Nanobody design against CTO1 family protein C17G9.12c

The target is CTO1 family protein C17G9.12c from Schizosaccharomyces pombe: MLYIVDFDETITTYDTIHLLAEAVNKPEEWSVISDKYWQEYLAWREALPHSTTLTSYLPLLGGSRYLEEASIKRIEKSQYFSGLSEGALDNIVQLITLRAGFVEFINALVPDLRVSKTIFHVLSVNWSARVIEQTLLHHTDLTADLLCVHANDFDFDTSTNTTNGRILARNASSLLMNSTDKVREFRRIVQTDAVSSPLNVVYIGDSPTDFGCLQISPISILMRSNQKYYDILSRFEDVQLVDISEFPVQKAVPGKKIIYTCSDWCAIQKAFLA

The starting nanobody, numbered sequentially rather than by an antibody scheme: EVQLVESGGGLVQPGGSLRLSCAASGFTVSSNYMSWVRQAPGKGLEWIGRIYTSGSTSYNPSLKSLVTISRDNSKNTLYLQMNSLRAEDTATYYCARSQWKRTGSDYWGQGTTVTVSS

Computed backbone of the complex, before any changes:
């Protein structure tokens, strides 16, 4: 089994990106950047046409690239994330809690990871691959050689051993900013690992940034972090939502993508590892 | 489960004041960026302001003198105080947990309606 998994609100109980900004502790400077992004986001959201299919909805989500790029450029120009130590980033890990059943699930997976029967990737639009990696290493039996994180990361100045204010892609061809970027990197992961091994691919995510990957993955799981996201998917004519307890469905409805749903990792473990 | 429930809307006379509440569950208000946004009938969305985890607030410049955002951490509740209300303040008022960078991932309540009319 090839697992490709979102981080925020899929592995974690809460979104973690705001913790990165808080670690800098310059709230007035951050509000200028964050308010501008929010205003641009509201304008984009208001202009969004109604959609009845996931297939037609995904290009609309991809249309957010210009505001995500503008936000990253403002962050870099301001040097907001300059001067963070590795220790400051590692302190954020202590503030992160994991969704119920994840530690048990991943620790049960470790024996198969060591012999390459299973592969585990994280795919995230987060700004710190380091925080993702340290969170998983701190809370689980994973070792660095068993884990691959595809996300953004802070660039470091080696002379000071602090961040230099740049946000770069890590284990990705370019920055990961939206659903379209996640699909691009999902395909790259599958091409690399699927050519080496005939593994079934599972994508697990919680939010609209995952919807592209949920559409194209052979096995797709929505972590129910938010009833709104479930409701959005349930309206689409080309989607069939099925509780993970029904896995595997024997016959899909033609023209509909099956997306399994669950509320925690205990349900995934029962369906896949029992 | 994350939920946001706005309340305190209703009919108010011009020149009046009103305090809206947003009760949150499934997450901690003080650990998130929280916003107020309104939509007048037949109009687009207008952001009102935001409260940060630090307690710092920022406002739409056109509304800054009329509104105050606060929170009560013991009740996990966000507030919007509005003063000197006018007919053009008639709108549906939403609270939102605004997630950074996750397009389409913002959380909104169902809204509460304020009508300013004599």
């Amino acid at each position: 089994m090839l697992y490709i998994v979102d981080f925020d609100e899929t592995i974690t109980t809460y979104d973690t990106i705001h913790l990165l900004a808080e670690a800098v502790n310059k709230p007035e400077e951050w509000s200028v950047i964050s308010d501008k992004y929010w205003q641009e986001y509201l304008a984009w959201r208001e202009a969004l046409p109604h959609s009845t299919t996931l297939t037609s909805y995904l290009p609309l989500l991809g249309g957010s690239r210009y505001l995500e790029e503008a936000s990253i450029k403002r962050i870099e120009k301001s040097q907001y994330f300059s001067g963070l130590s590795e220790g400051a980033l590692d302190n954020i890990v202590q503030l992160i809690t994991l969704r119920a059943g994840f530690v048990e699930f991943i620790n049960a997976l470790v024996p198969d990871l060591r012999v390459s029967k299973t592969i585990f990737h994280v795919l995230s639009v987060n700004w710190s691959a380091r925080v993702i990696e340290q969170t998983l290493l701190h809370h689980t039996d994973l070792t660095a050689d068993l884990l691959c994180v595809h996300a953004n990361d802070f660039d470091f100045d080696t002379s000071t051993n602090t961040t230099n204010g740049r946000i770069l892609a890590r284990n990705a061809s370019s920055l990961l900013m939206n659903s379209t970027d996640k699909v691009r990197e999902f395909r790259r992961i599958v091409q690399t690992d699927a050519v080496s091994s005939p593994l079934n691919v599972v994508y697990i995510g919680d939010s609209p940034t995952d919807f592209g990957c949920l559409q194209i993955s052979p096995i797709s799981i929505l972590m129910r972090s938010n009833q709104k996201y479930y409701d959005i998917l349930s309206r689409f004519e080309d989607v069939q939502l099925v509780d993970i307890s029904e896995f595997p469905v024997q016959k899909a409805v033609p023209g509909k993508k099956i997306i399994y749903t669950c509320s925690d990792w205990c349900a995934i473990q029962k369906a896949f590892l029992a | 489960e994350v939920q946001l429930v706005e309340s305190g809307g209703g009919l108010v006379q011009p020149g009046g004041s009103l305090r809206l509440s947003c009760a949150a569950s499934g997450f901690t208000v003080s650990s998130n960026y929280m916003s107020w946004v309104r939509q007048a009938p037949g109009k687009g969305l207008e952001w009102i302001g935001r409260i940060y985890t630090s307690g710092s607030t920022s406002y739409n410049p056109s509304l800054k003198s009329l509104v105050t955002i606060s929170r009560d951490n013991s009740k996990n509740t966000l507030y919007l105080q509005m003063n000197s209300l006018r007919a053009e303040d008639t709108a549906t008022y939403y609270c939102a947990r605004s997630q950074w960078k996750r397009t389409g991932s913002d959380y909104w309540g169902q809204g509460t309606t304020v009508t300013v009319s004599s």

Every structure and binding effect described here is a computational prediction, not a measurement.

Trial 1. Does the nanobody bind better with Asn32His, Gln99His and Lys101Tyr? Its Asn32, in CDR1, has no steady contact; in CDR3, Gln99 grazes target Asp15, and Lys101 rests against target Ile17 and Trp127. Prediction: no, far worse. No reliable pose emerges, so contacts cannot explain the loss.

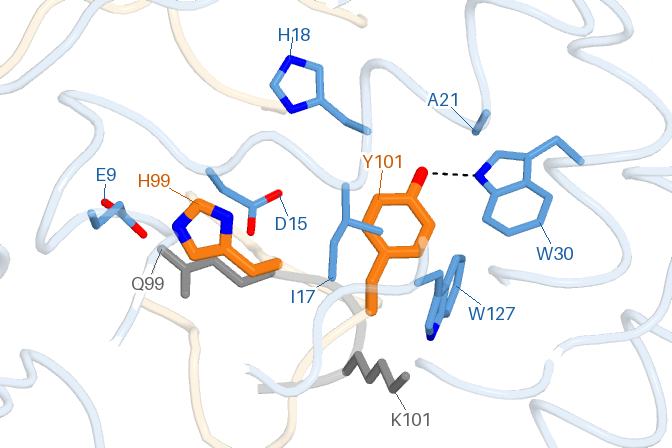
Lys101Tyr and Gln99His (old side chains gray, new orange) near target Asp15, Ile17 and Trp127 (blue). Throughout, dashed lines are the polar contacts of just the one model drawn; a bond that most other predictions lack is treated as absent in the text.

Trial 2. What is the binding consequence of Ser35His with Lys101Tyr? Binder Ser35, in CDR1, sits against target Trp38. Prediction: greatly reduced binding. The complex cannot be modelled confidently, though histidine may be too bulky beside that tryptophan.

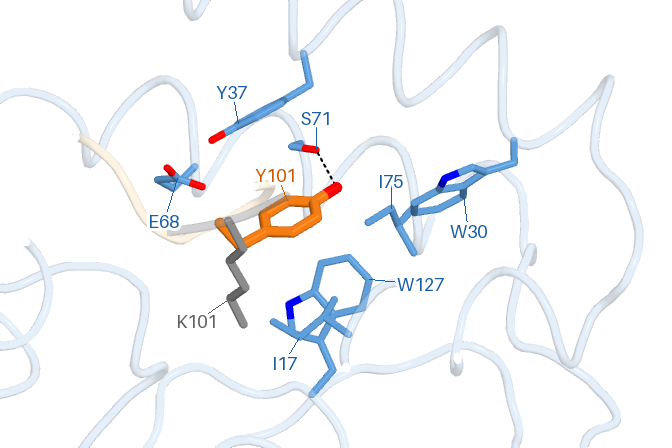
Lys101Tyr among target Ile17, Trp30, Tyr37 and Trp127.

Trial 3. Is Lys101Tyr with Thr103Met a gain or a loss? Binder Thr103, in CDR3, touches target Trp44 and Ser64 and hydrogen-bonds to Glu68. Prediction: seemingly a large loss. The binder's placement is uncertain, but methionine lacks threonine's hydroxyl, which may matter.

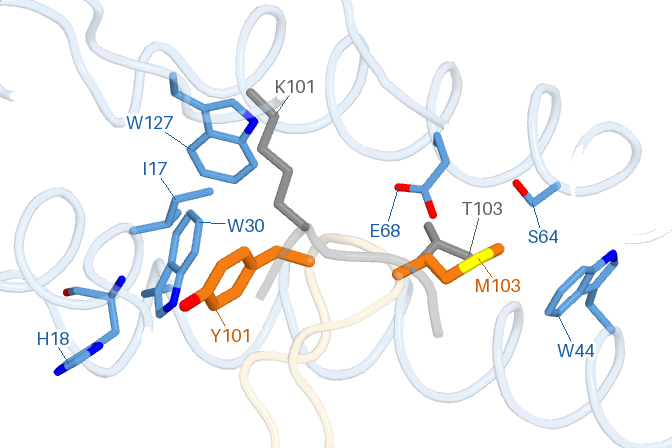
Lys101Tyr and Thr103Met near target Trp44, Glu68 and Trp127, with the old binder laid onto the new pose.

Trial 4. Does Ser98His with Lys101Tyr do anything to binding? Binder Ser98, in CDR3, lies against target Trp38. Prediction: yes, it weakens it. His98 reaches target Tyr37, Trp38 and Tyr41, and Tyr101 hydrogen-bonds to target Ser71. Binder Asp106 loses its contact with target Trp38, perhaps through crowding. The starting nanobody remains the working design.

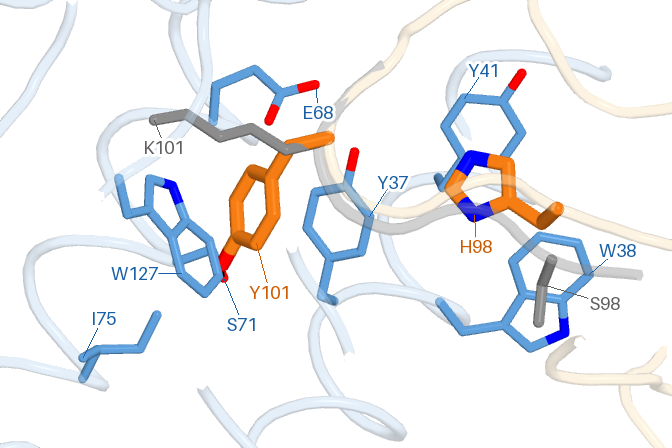
Lys101Tyr and Ser98His beside target Tyr37, Trp38 and Ser71.

Trial 5. Does Lys101Tyr with Thr103His disrupt association? The outgoing lysine touches target Ile17 and Trp127, and the threonine bonds to target Glu68. Prediction: no, association is promoted, and both replacements are kept. Tyr101 meets target Trp30, Tyr37 and Trp127 and hydrogen-bonds to Ser71, while binder His103 bonds to target Ser64 and Glu68. Since the tyrosine is tolerated here, its earlier partners probably contributed to those losses.

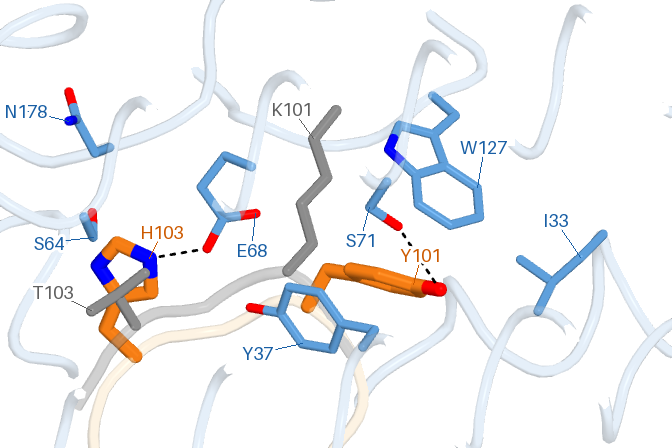
Lys101Tyr and Thr103His with target Tyr37, Ser64, Glu68 and Ser71.

Trial 6. Do Gln99Met and His103Thr make a better, worse or equivalent binder? Gln99 skims target Asp15, and His103 bonds to target Ser64 and Glu68. Prediction: a better binder, and the new working design. Met99 settles against target Asp15, while the restored Thr103 keeps both hydrogen bonds and regains target Trp44. Closer packing at either position could be responsible.

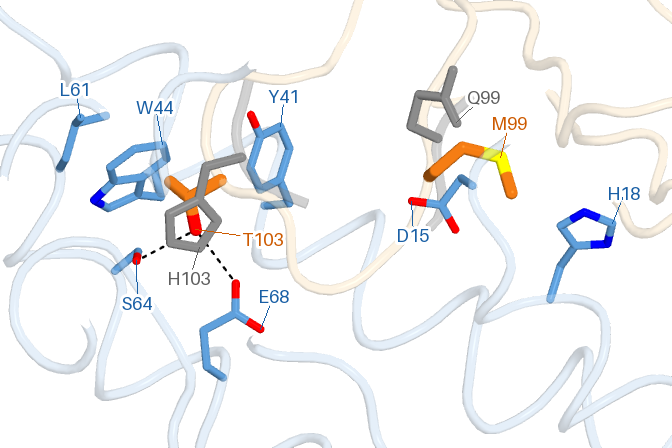
His103Thr and Gln99Met near target Asp15, Trp44, Ser64 and Glu68.

Trial 7. Does the nanobody bind better with Ser56Arg, Ser98Val and Met99Gln? Ser56, in CDR2, brushes target Pro27; Ser98 and Met99 touch target Trp38 and Asp15, respectively. Prediction: no, worse. Arg56 reaches target Pro27, Glu28 and Ser31, Val98 stays on target Trp38, and Gln99 hydrogen-bonds to target Glu9. These contacts leave the decline unexplained.

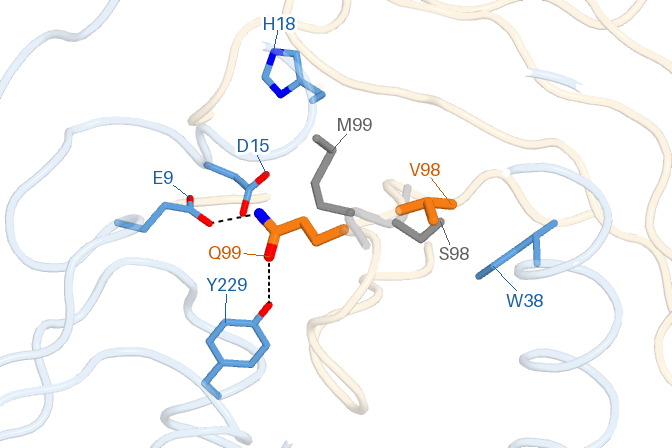
Met99Gln and Ser98Val beside target Glu9, Asp15 and Trp38.

Trial 8. How do Met99Gln and Arg102His affect binding? Met99 touches target Asp15, while Arg102, in CDR3, forms salt bridges with target Glu9, Asp15 and Asp206. Prediction: essentially unaltered binding, so neither is kept. His102 lies against target Ile17, Val125 and Thr209, and Gln99 hydrogen-bonds to target His18. These contacts may offset the lost charge pairing.

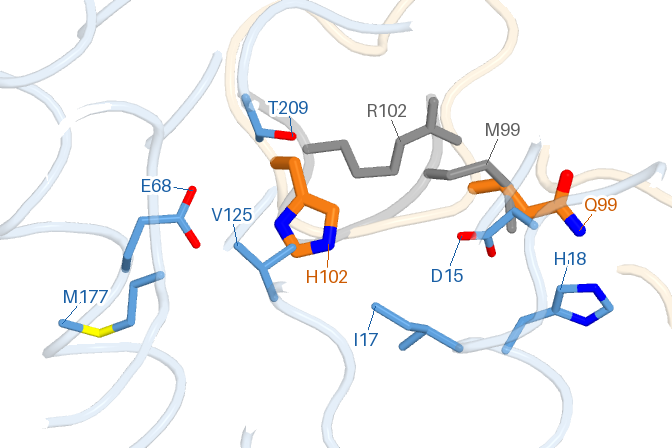
Arg102His and Met99Gln among target Ile17, His18, Val125 and Thr209.

Trial 9. Is Tyr33Thr with Tyr107Trp a gain or a loss? Tyr33, in CDR1, touches target His18 and hydrogen-bonds to Trp30; binder Tyr107, in CDR3, leans on target Lys228. Prediction: seemingly a large loss. No dependable pose results. Threonine may be too short to reach, but neither replacement is tested alone.

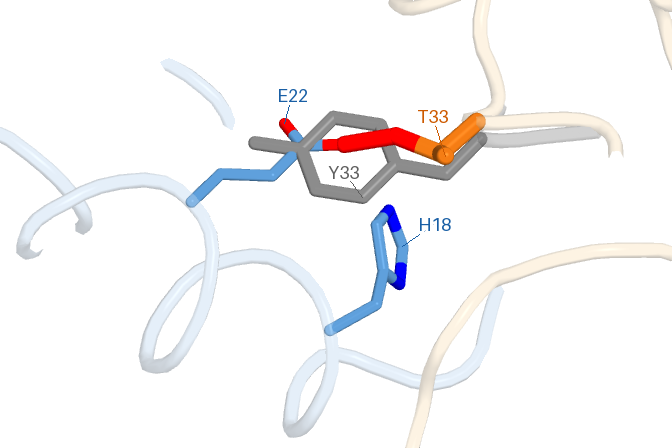
Tyr33Thr near target His18 and Glu22, with the old binder laid onto the new pose.

Trial 10. Do Met99Gln and Tyr101Phe change binding at all? Met99 contacts target Asp15, and Tyr101 now sits among target Ile17, Ile72, Val125 and Trp127. Prediction: not really, and the working design stands. Gln99 makes only glancing contact, while Phe101 retains target Ile17, Val125 and Trp127, suggesting that the tyrosine's hydroxyl is dispensable.

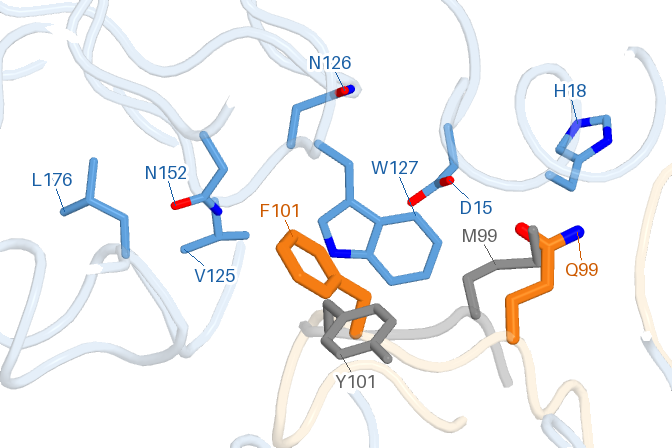
Tyr101Phe and Met99Gln with target Asp15, Val125 and Trp127.

Trial 11. Do Met99Gln and Ser105Lys disrupt association? Met99 touches target Asp15, and Ser105, in CDR3, hydrogen-bonds through its backbone to target Tyr229. Prediction: yes, severely. There is no trustworthy pose to inspect. Met99Gln has appeared in neutral trials, so suspicion falls on the long, charged lysine.

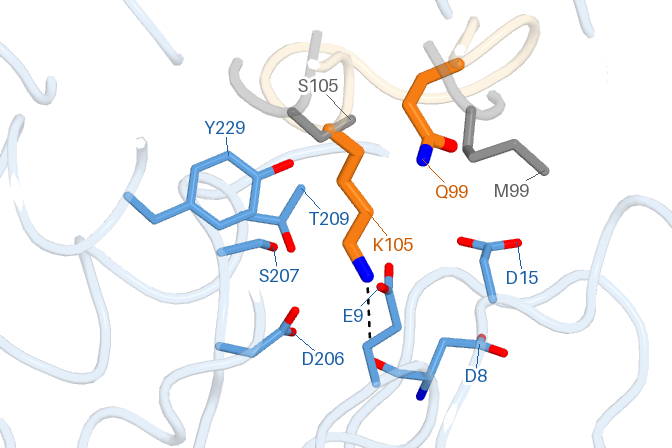
Ser105Lys and Met99Gln near target Glu9, Asp15 and Tyr229.

Trial 12. Is the binder better, worse or equivalent with Met99Gln, Trp100Val and Tyr101Trp? In this CDR3 stretch, Met99 touches target Asp15, Trp100 meets target Tyr37, and Tyr101 occupies the hydrophobic patch around target Trp127. Prediction: a far better binder, and all three are kept. Gln99 touches target His18. Val100 nestles against target Tyr37, Trp38 and Tyr41, its backbone bonding to Tyr37. Binder Trp101 spans target Ile17, Trp30, Ser34, Tyr37 and Trp127. A smaller residue at 100 may help the loop fit among these rings, though no replacement is isolated.

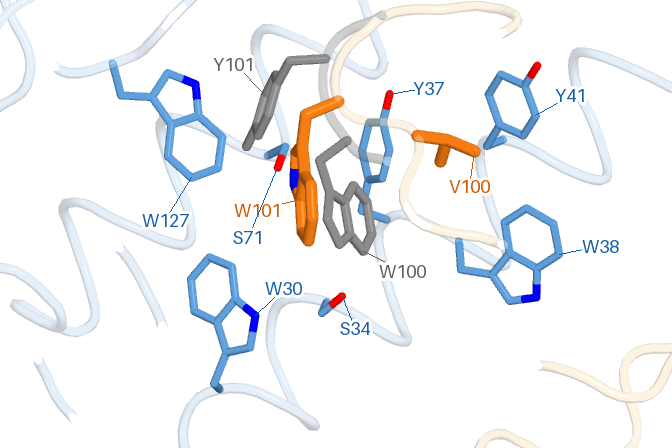
Tyr101Trp and Trp100Val among target Trp30, Tyr37, Trp38 and Trp127.

Trial 13. Does binding improve with Ser54Arg, Val100Trp and Trp101Tyr? Ser54, in CDR2, grazes target Pro27, while Val100 and Trp101 contact the aromatic cluster around target Tyr37. Prediction: no, it worsens. Arg54 reaches target Glu22 and Asn25, and both new rings touch target Ile17 and Trp127. Position 100 loses its backbone bond to target Tyr37, possibly because the bulkier residue shifts the loop.

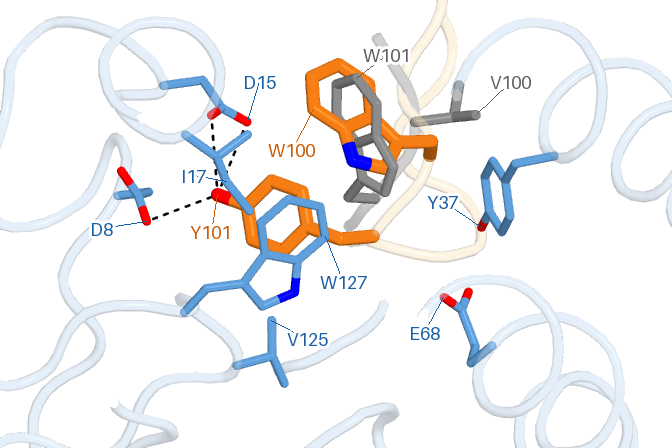
Trp101Tyr and Val100Trp beside target Asp15, Ile17, Tyr37 and Trp127.

Trial 14. What does Ser105Asn alone mean for binding? Ser105 now only brushes target Tyr41 and Tyr229. Prediction: reduced binding. Asn105 hydrogen-bonds to target Glu9, Asp15 and Tyr229, yet binder Leu45, Arg50 and Tyr52 lose contacts elsewhere. The new bonds may not repay the cost of accommodating a larger polar group.

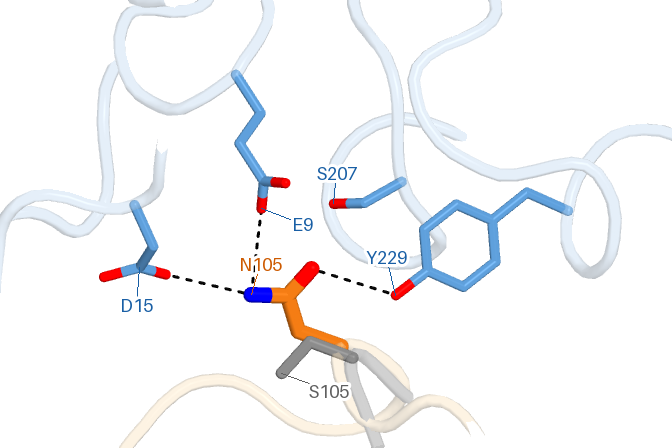
Ser105Asn with target Glu9, Asp15, Ser207 and Tyr229.

Trial 15. Is Arg102His with Ser105Lys a gain or a loss? Arg102 pairs with target Glu9, Asp15 and Asp206, while Ser105 makes little contact. Prediction: probably a loss, so neither is kept. Lys105 takes over the salt bridges to target Glu9 and Asp15, and His102 contacts target Val125 and Tyr37. Binder Val100 leaves that tyrosine, suggesting that relocating the positive charge unsettles the loop.

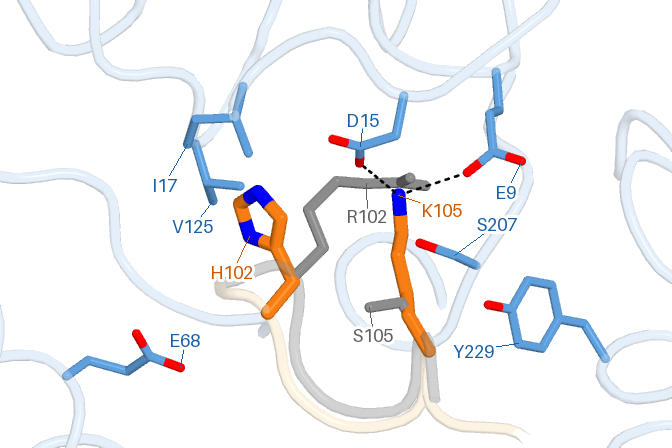
Arg102His and Ser105Lys near target Glu9, Asp15 and Val125.

Trial 16. Does Trp101Ser do anything to binding? Trp101 lies against target Ile17, Trp30, Ser34, Tyr37 and Trp127. Prediction: yes, it strengthens it slightly, and the replacement is kept. Ser101 still touches target Ile17 and Trp127 and adds a hydrogen bond to Glu68. Elsewhere, binder Tyr33 bonds to target Glu22, and binder Arg97 pairs with target Glu9. These polar gains may compensate for the missing ring.

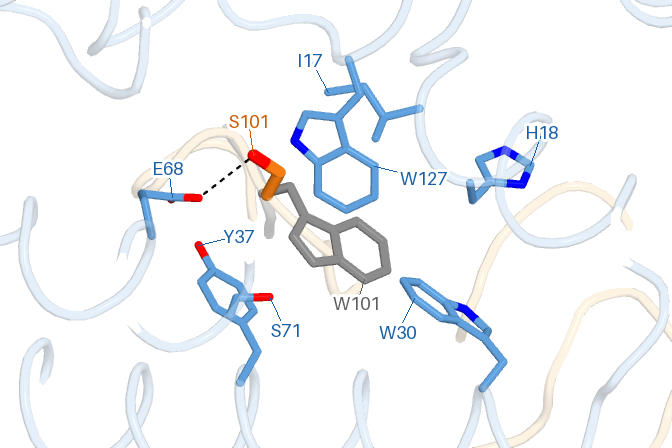
Trp101Ser among target Ile17, Glu68 and Trp127.

The best design overall differs from the start only by Trp100Val and Lys101Ser, and is predicted to bind far better, with a confidently modelled interface: EVQLVESGGGLVQPGGSLRLSCAASGFTVSSNYMSWVRQAPGKGLEWIGRIYTSGSTSYNPSLKSLVTISRDNSKNTLYLQMNSLRAEDTATYYCARSQVSRTGSDYWGQGTTVTVSS

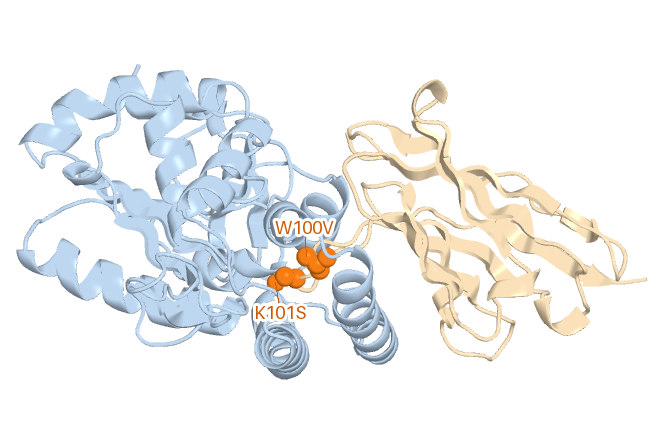
The final complex, with the target pale blue, the binder pale orange and side chains that differ from the start as orange spheres.

What does this target want? The predictions favor a binder that covers the helical face bearing target Asp35, Trp38 and Leu42, using framework Trp47 and Trp108 for packing and CDR2 Arg50 and Tyr52 for polar bonds. Binder Asp106 adds salt bridges to target Arg45 and Lys228. These positions are never varied, so their importance is inferred from contacts alone.

In CDR3, the predictions favor compact valine at 100, hydrogen-bonding threonine at 103 and small serines at 98 and 105. Position 101 accepts aromatic rings, although serine slightly outperforms tryptophan. Arginine at 102 complements the target's acidic cluster, though histidine is tolerated in one combination.

The predictions argue against enlarging binder Ser105 and, less certainly because other replacements accompany them, against bulk at 35 or 98, arginine at 54 or 56, methionine at 103, and Tyr33Thr with Tyr107Trp. Extra contacts alone do not reliably improve predicted binding.